Biochemist: A tryptophan stands out on this helical surface, among acidic residues and arginines. The target is a DUF2383 domain-containing protein from unclassified Planctomycetota, and the binder is a nanobody.

The target sequence is: MDAARDPAGSPPRDLARAHRSLVVDMKLALLSEIGARAIYNHLGRHAHDAELESMLGRLNQEGAEVVVRLQDLIRGLGGRPRRTSFRRRAMARILARASRVIGLRPVLRVCLNAEETVERWYGEYHLFLMRLGDRERARTCTELAEIKHLHAQALSAWIQNLPSR

The starting nanobody is: QVQLQESGGGLVQAGDSLRLSCAASGRINSNDIMGWFRQAPGKEREFVAASIMVTVYADSVKGRFTISRNNAKNTVYLQMNSLKPEDTAVYYCVASAGSLVMFRLGESPSNYWGQGTQVTVSS

How do they meet?

Structural biologist: The structures and binding effects here are all computed, with no experimental measurement behind them. Numbering runs sequentially along each chain and follows no antibody scheme. That tryptophan is target W121, touched by the nanobody's CDR2 and CDR3 loops. CDR3 also spans target S21 to D25 on one side and R120 to R131 on the other.

Biochemist: What does S99N do in CDR3?

Structural biologist: It makes a far poorer predicted binder. Binder S99 nestles against target W121, E124 and Y125, hydrogen bonding to E124 through both backbone and side chain. Asparagine may be too large there, though the variant gives no reliable pose to inspect.

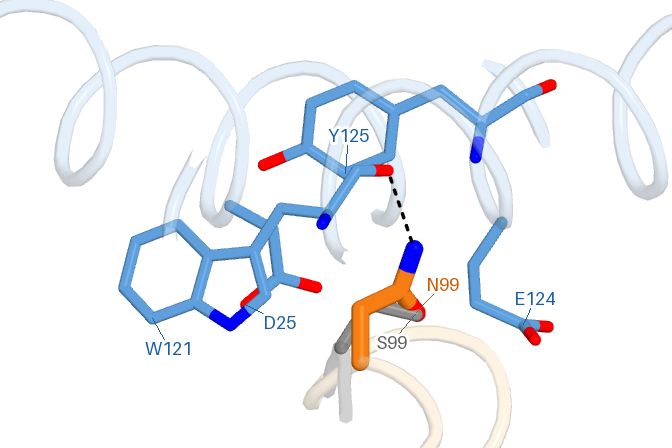
S99N is shown with the old side chain gray, the new one orange, and target D25, W121, E124 and Y125 blue. Only one of the repeated predictions is pictured each time, with dashes for its possible hydrogen bonds; the text follows the consensus of the predictions, so the two can differ.

Biochemist: And V101Q, two residues along?

Structural biologist: That comes out far behind in the prediction. The valine lies against target S21, L22, D25 and F128, with its backbone bonded to D25. With glutamine the pose is uncertain; a longer, polar group probably suits this partly greasy niche badly.

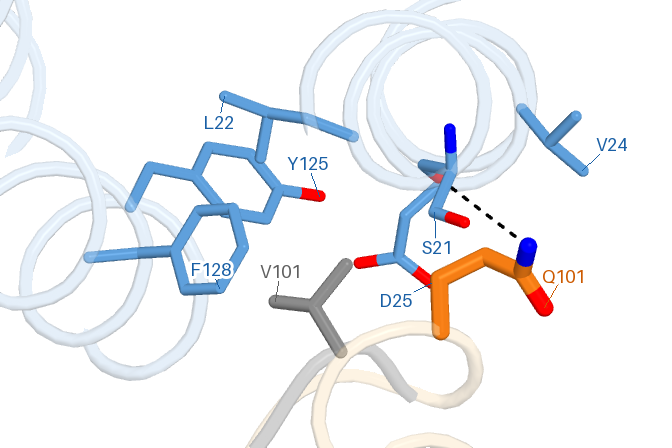
V101Q is shown among target S21, L22, D25 and F128.

Biochemist: What about V101K?

Structural biologist: It is much less likely to bind, by the model, and has no dependable pose. I infer that a long, charged side chain cannot replace compact valine against target L22 and F128.

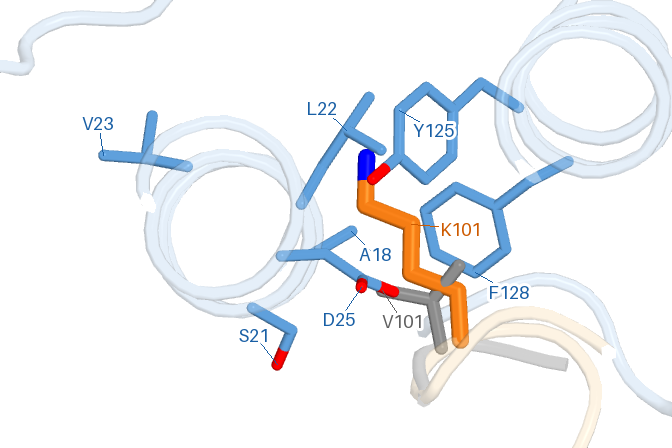
V101K is laid onto the earlier pose near target S21, L22, D25 and F128.

Biochemist: How does M53G fare in CDR2?

Structural biologist: It is a better predicted binder and becomes the working design. Methionine rested on target L28, whereas glycine makes no lasting contact, so the contacts don't explain the gain. Perhaps the loop settles more easily without the side chain.

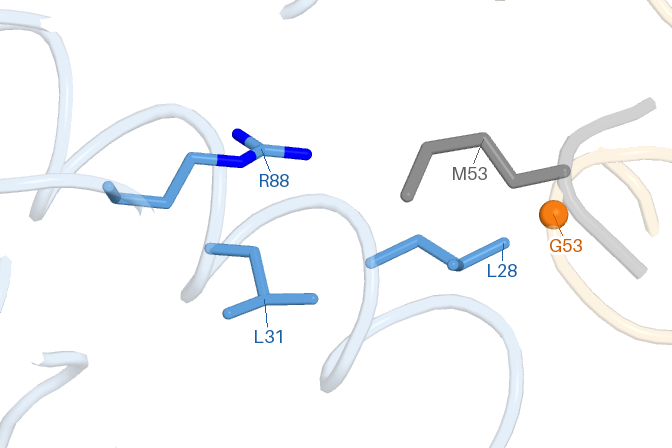
M53G appears beside target L28, L31 and R88.

Biochemist: And D32N, in CDR1?

Structural biologist: This mutation is predicted to strengthen binding, and it is kept. Neither residue touches the target consistently. Removing a negative charge might help near an acidic surface, but that is conjecture.

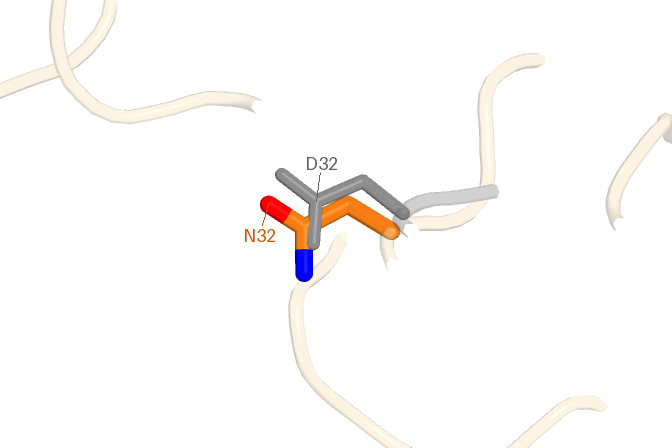
D32N is shown with no target residue close enough to draw.

Biochemist: Back in CDR3, what happens with L105P?

Structural biologist: It falls far behind the working design in the prediction. Leucine leaned on target F128, and the proline variant cannot be placed reliably. Proline restricts the backbone and removes its amide hydrogen, which may distort the loop.

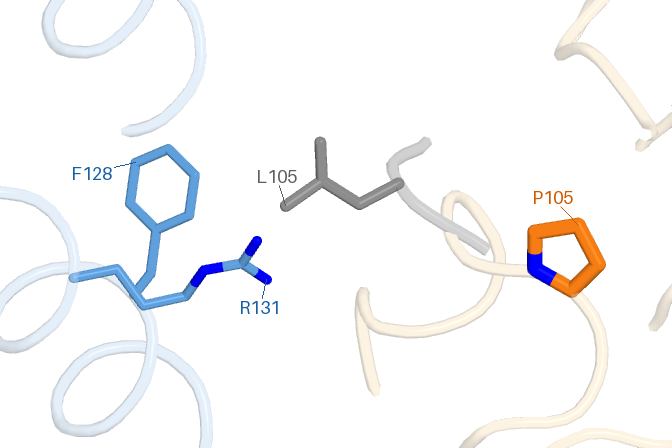
L105P is laid onto the earlier pose beside target F128 and R131.

Biochemist: What about A97N+R104N+S110D, all in CDR3?

Structural biologist: Together they make a poorer predicted binder. Binder A97 had backbone hydrogen bonds to target R120 and W121, which N97 only grazes. Binder N104 bonds to target R17 and S21, where arginine had just brushed S21, and D110 turns a glancing contact into a salt bridge with target R120. Elsewhere, binder D59 pairs with target R20, but binder S108 loses its bond to target E124, and V101 its packing against target D25. The losses may outweigh the gains, though no single mutation can be blamed.

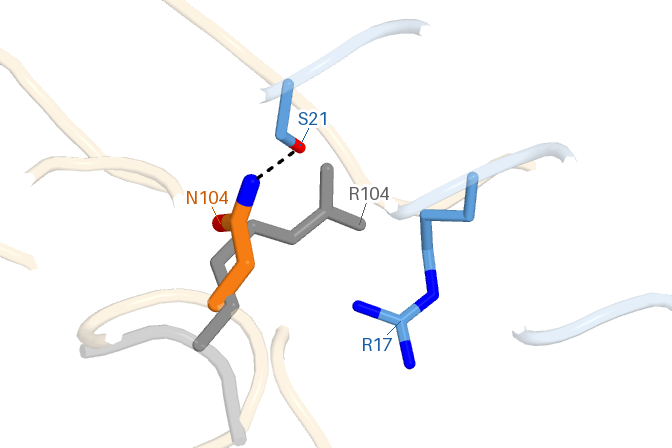
R104N is shown with target R17 and S21.

Biochemist: What does L105G do?

Structural biologist: Predicted binding is about level, so the working design stays. The contact with target F128 goes, while binder M102 picks up target L127. The leucine seems dispensable, which suggests proline's problem lies in the backbone.

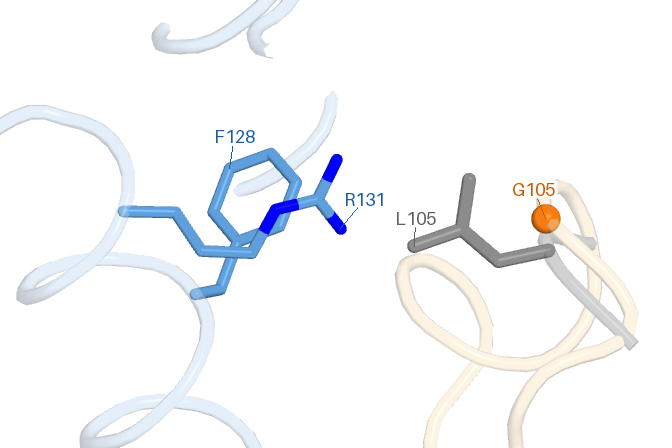
L105G appears near target F128 and R131.

Biochemist: And S99K?

Structural biologist: It is predicted to weaken binding greatly, leaving no trustworthy pose. Lysine could in principle pair with target E124, but it probably cannot fit where serine sits against target W121 and Y125.

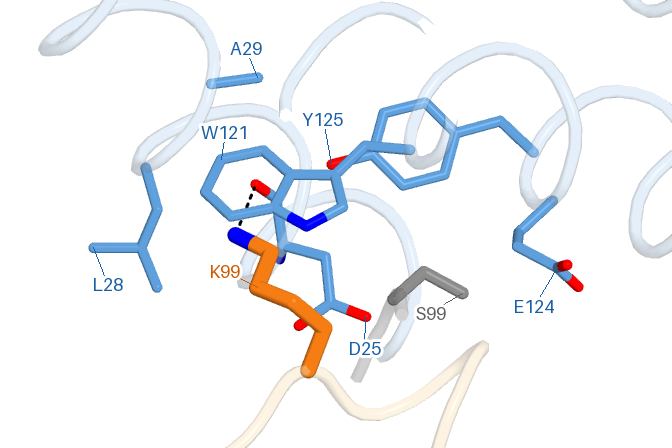
S99K is shown among target D25, W121, E124 and Y125.

Biochemist: How about D59E+L105F+S108F, spanning CDR2 and CDR3?

Structural biologist: By the model, that variant is far less likely to bind. Beforehand, binder D59 skimmed target R17, L105 lay on target F128, and S108 hydrogen bonded to target E124. Phenylalanine cannot supply serine's hydroxyl, but with simultaneous mutations and an unsettled pose, the cause stays open.

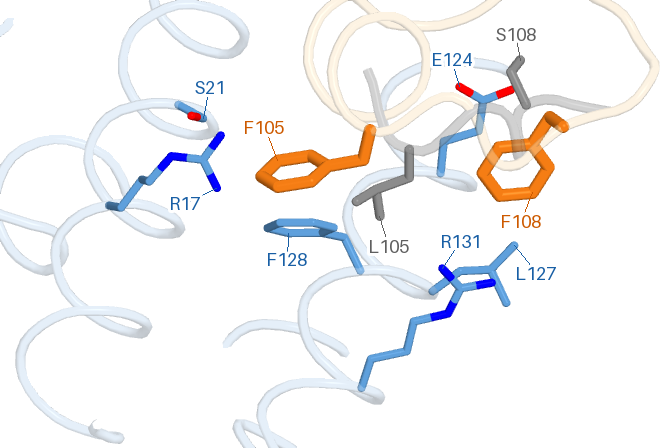
L105F and S108F are shown with target residues including E124, L127, F128 and R131.

Biochemist: What comes of G98D in CDR3?

Structural biologist: A much poorer predicted binder. Glycine's backbone bonds to target W121, and with aspartate no convincing pose emerges. A side chain may crowd this close approach, and this one also brings negative charge near target E124.

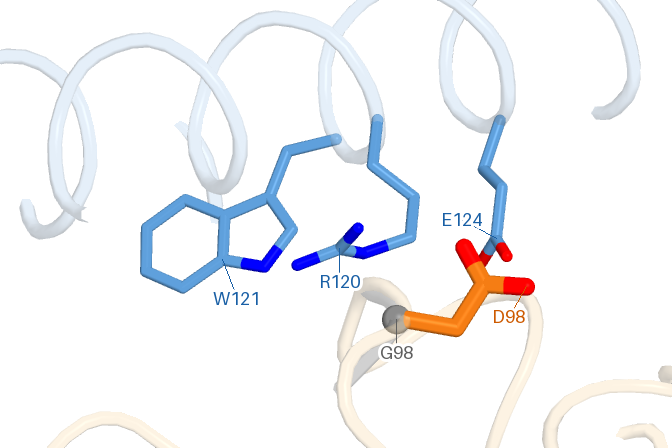
G98D is laid onto the earlier pose by target R120, W121 and E124.

Biochemist: And S99N again, now with M53G+D32N in place?

Structural biologist: Again it comes out far behind in the prediction, without a reliable pose. Those mutations apparently do nothing to relax the fit around serine at target W121, E124 and Y125.

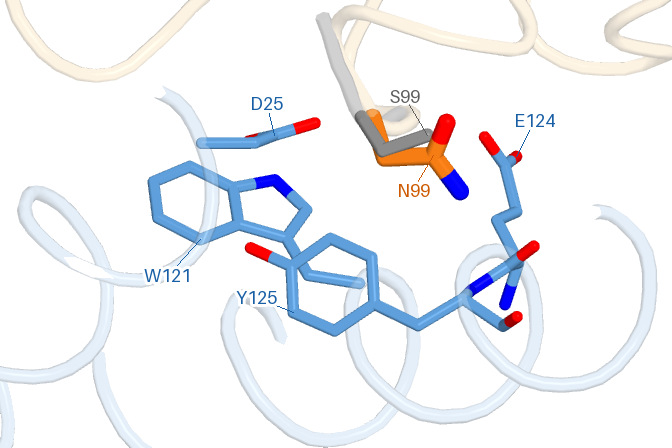
S99N is laid onto the earlier pose among target D25, W121, E124 and Y125.

Biochemist: What about its neighbour, with L100S?

Structural biologist: That is predicted to weaken binding. The backbone bond to target D25 survives, but leucine's packing against it goes. Binder I52 and S99 also lose their packing on target W121, despite new contacts around target L127 and R131. Leucine's bulk may help seat the loop.

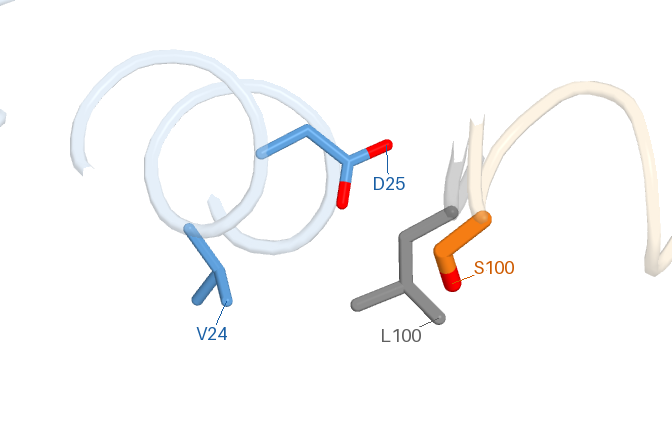
L100S is shown beside target V24 and D25.

Biochemist: How does N29R do in CDR1?

Structural biologist: It comes out ahead in the prediction and joins the working design. Asparagine had no stable contact, whereas arginine lies against target N113. Binder N31 also gains hydrogen bonds to target N113 and T117, and V101 meets target Y125. The longer side chain plausibly draws CDR1 onto this polar stretch of helix.

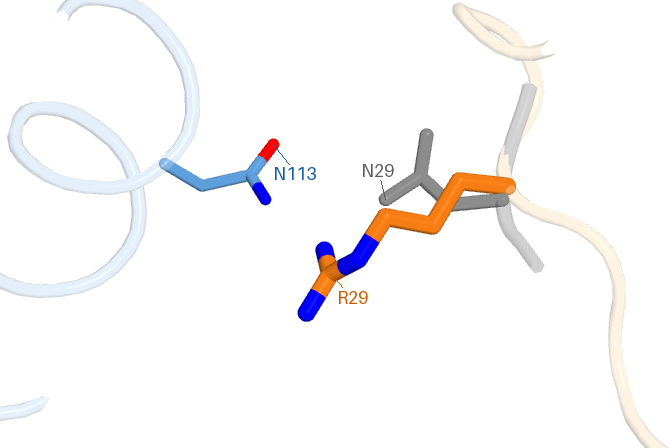
N29R appears next to target N113.

Biochemist: And V54I+A97L+R104Q, across CDR2 and CDR3?

Structural biologist: This variant is a better predicted binder, and all three mutations carry forward. Binder I54 rests on target L28, as valine did. L97 keeps the backbone bond to target R120 and adds packing there, though the bond to target W121 goes. Q104 gives up arginine's bond to target S21. Leucine may suit the nonpolar stem of R120, but its contribution isn't isolated.

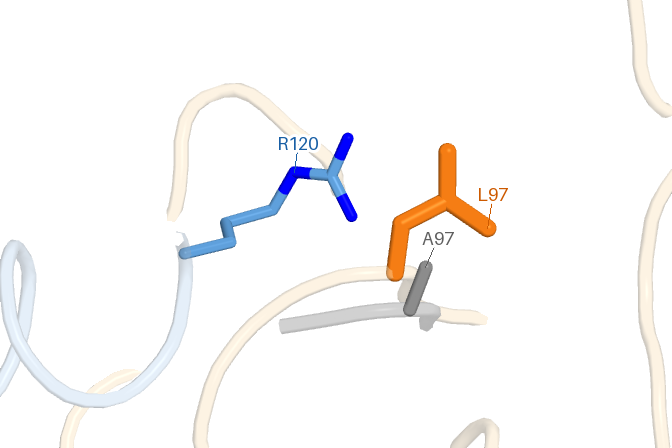
A97L is shown against target R120.

Biochemist: What does G98I do?

Structural biologist: It makes binding much less likely, by the model. Isoleucine touches target E124, but glycine's backbone bond to target W121 disappears. So do the bonds from binder S108 to target E124 and binder N31 to target N113, although L97 and Q104 gain bonds. Taken with G98D, this suggests the position has little room for a side chain.

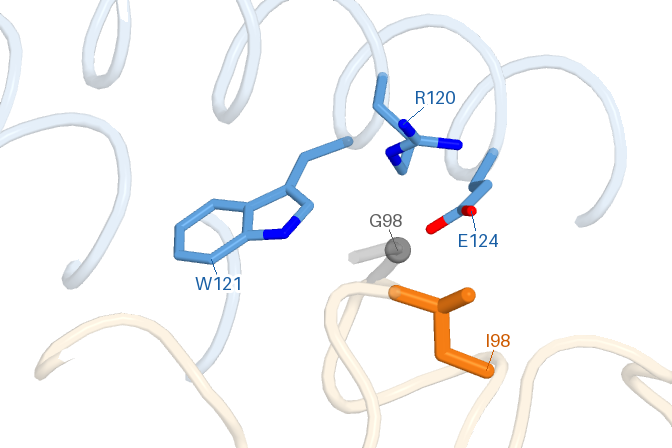
G98I is shown with target R120, W121 and E124.

Biochemist: And L105D?

Structural biologist: It comes out behind in the prediction. Contact with target F128 is exchanged for a salt bridge to target R131. Since glycine is tolerated, lost packing alone is an unlikely cause. A carboxylate may be costly beside that aromatic ring and binder E107.

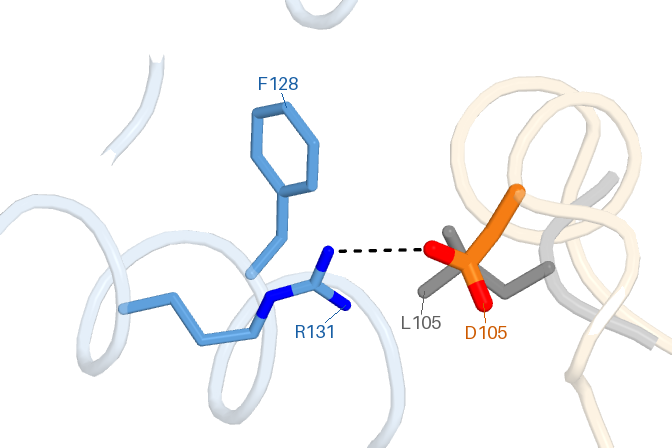
L105D appears beside target F128 and R131.

Biochemist: What about P109H, further along CDR3?

Structural biologist: The prediction is essentially unchanged, and proline stays. Either residue only brushes target E124. Elsewhere, gains such as binder F47 against target R17 come with the loss of binder N31's bond to target T117.

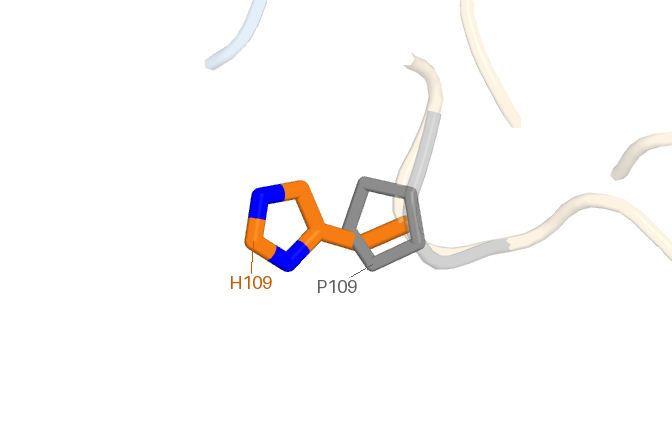
P109H is shown with the old binder laid onto the new pose and no target residue close enough to draw.

Biochemist: Which design is best overall?

Structural biologist: The one carrying N29R+D32N+M53G+V54I+A97L+R104Q. It is a far better predicted binder than the start, with a confidently modelled interface.

Its sequence is: QVQLQESGGGLVQAGDSLRLSCAASGRIRSNNIMGWFRQAPGKEREFVAASIGITVYADSVKGRFTISRNNAKNTVYLQMNSLKPEDTAVYYCVASLGSLVMFQLGESPSNYWGQGTQVTVSS

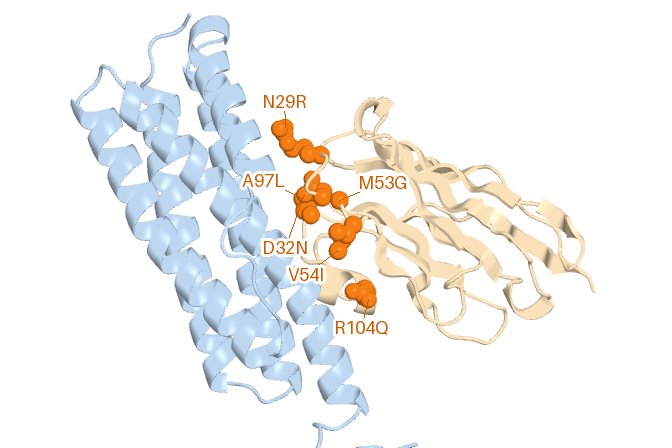
The final complex shows the target in pale blue and the binder in pale orange, with side chains that differ from the start as orange spheres.

Biochemist: So what does this target want from a binder?

Structural biologist: The predictions favor a closely fitted CDR3 core. That means glycine at 98 for the backbone bond to target W121, a small serine at 99 bonding to target E124, leucine at 100 against target D25, and compact valine at 101 by target L22 and F128. Around that core, binder M102 covers target E124 and F128, S108 bonds to target E124, and E107 and D59 pair with target R131 and R17, respectively.

The predicted gains lie around the edges: arginine at 29 reaching target N113, neutral asparagine at 32, glycine at 53 and, as a set, isoleucine at 54, leucine at 97 and glutamine at 104. Position 105 tolerates glycine, and 109 histidine. The predictions disfavor larger residues at 98 or 99, serine at 100, long polar or charged residues at 101, and proline or aspartate at 105, even when the aspartate adds a salt bridge.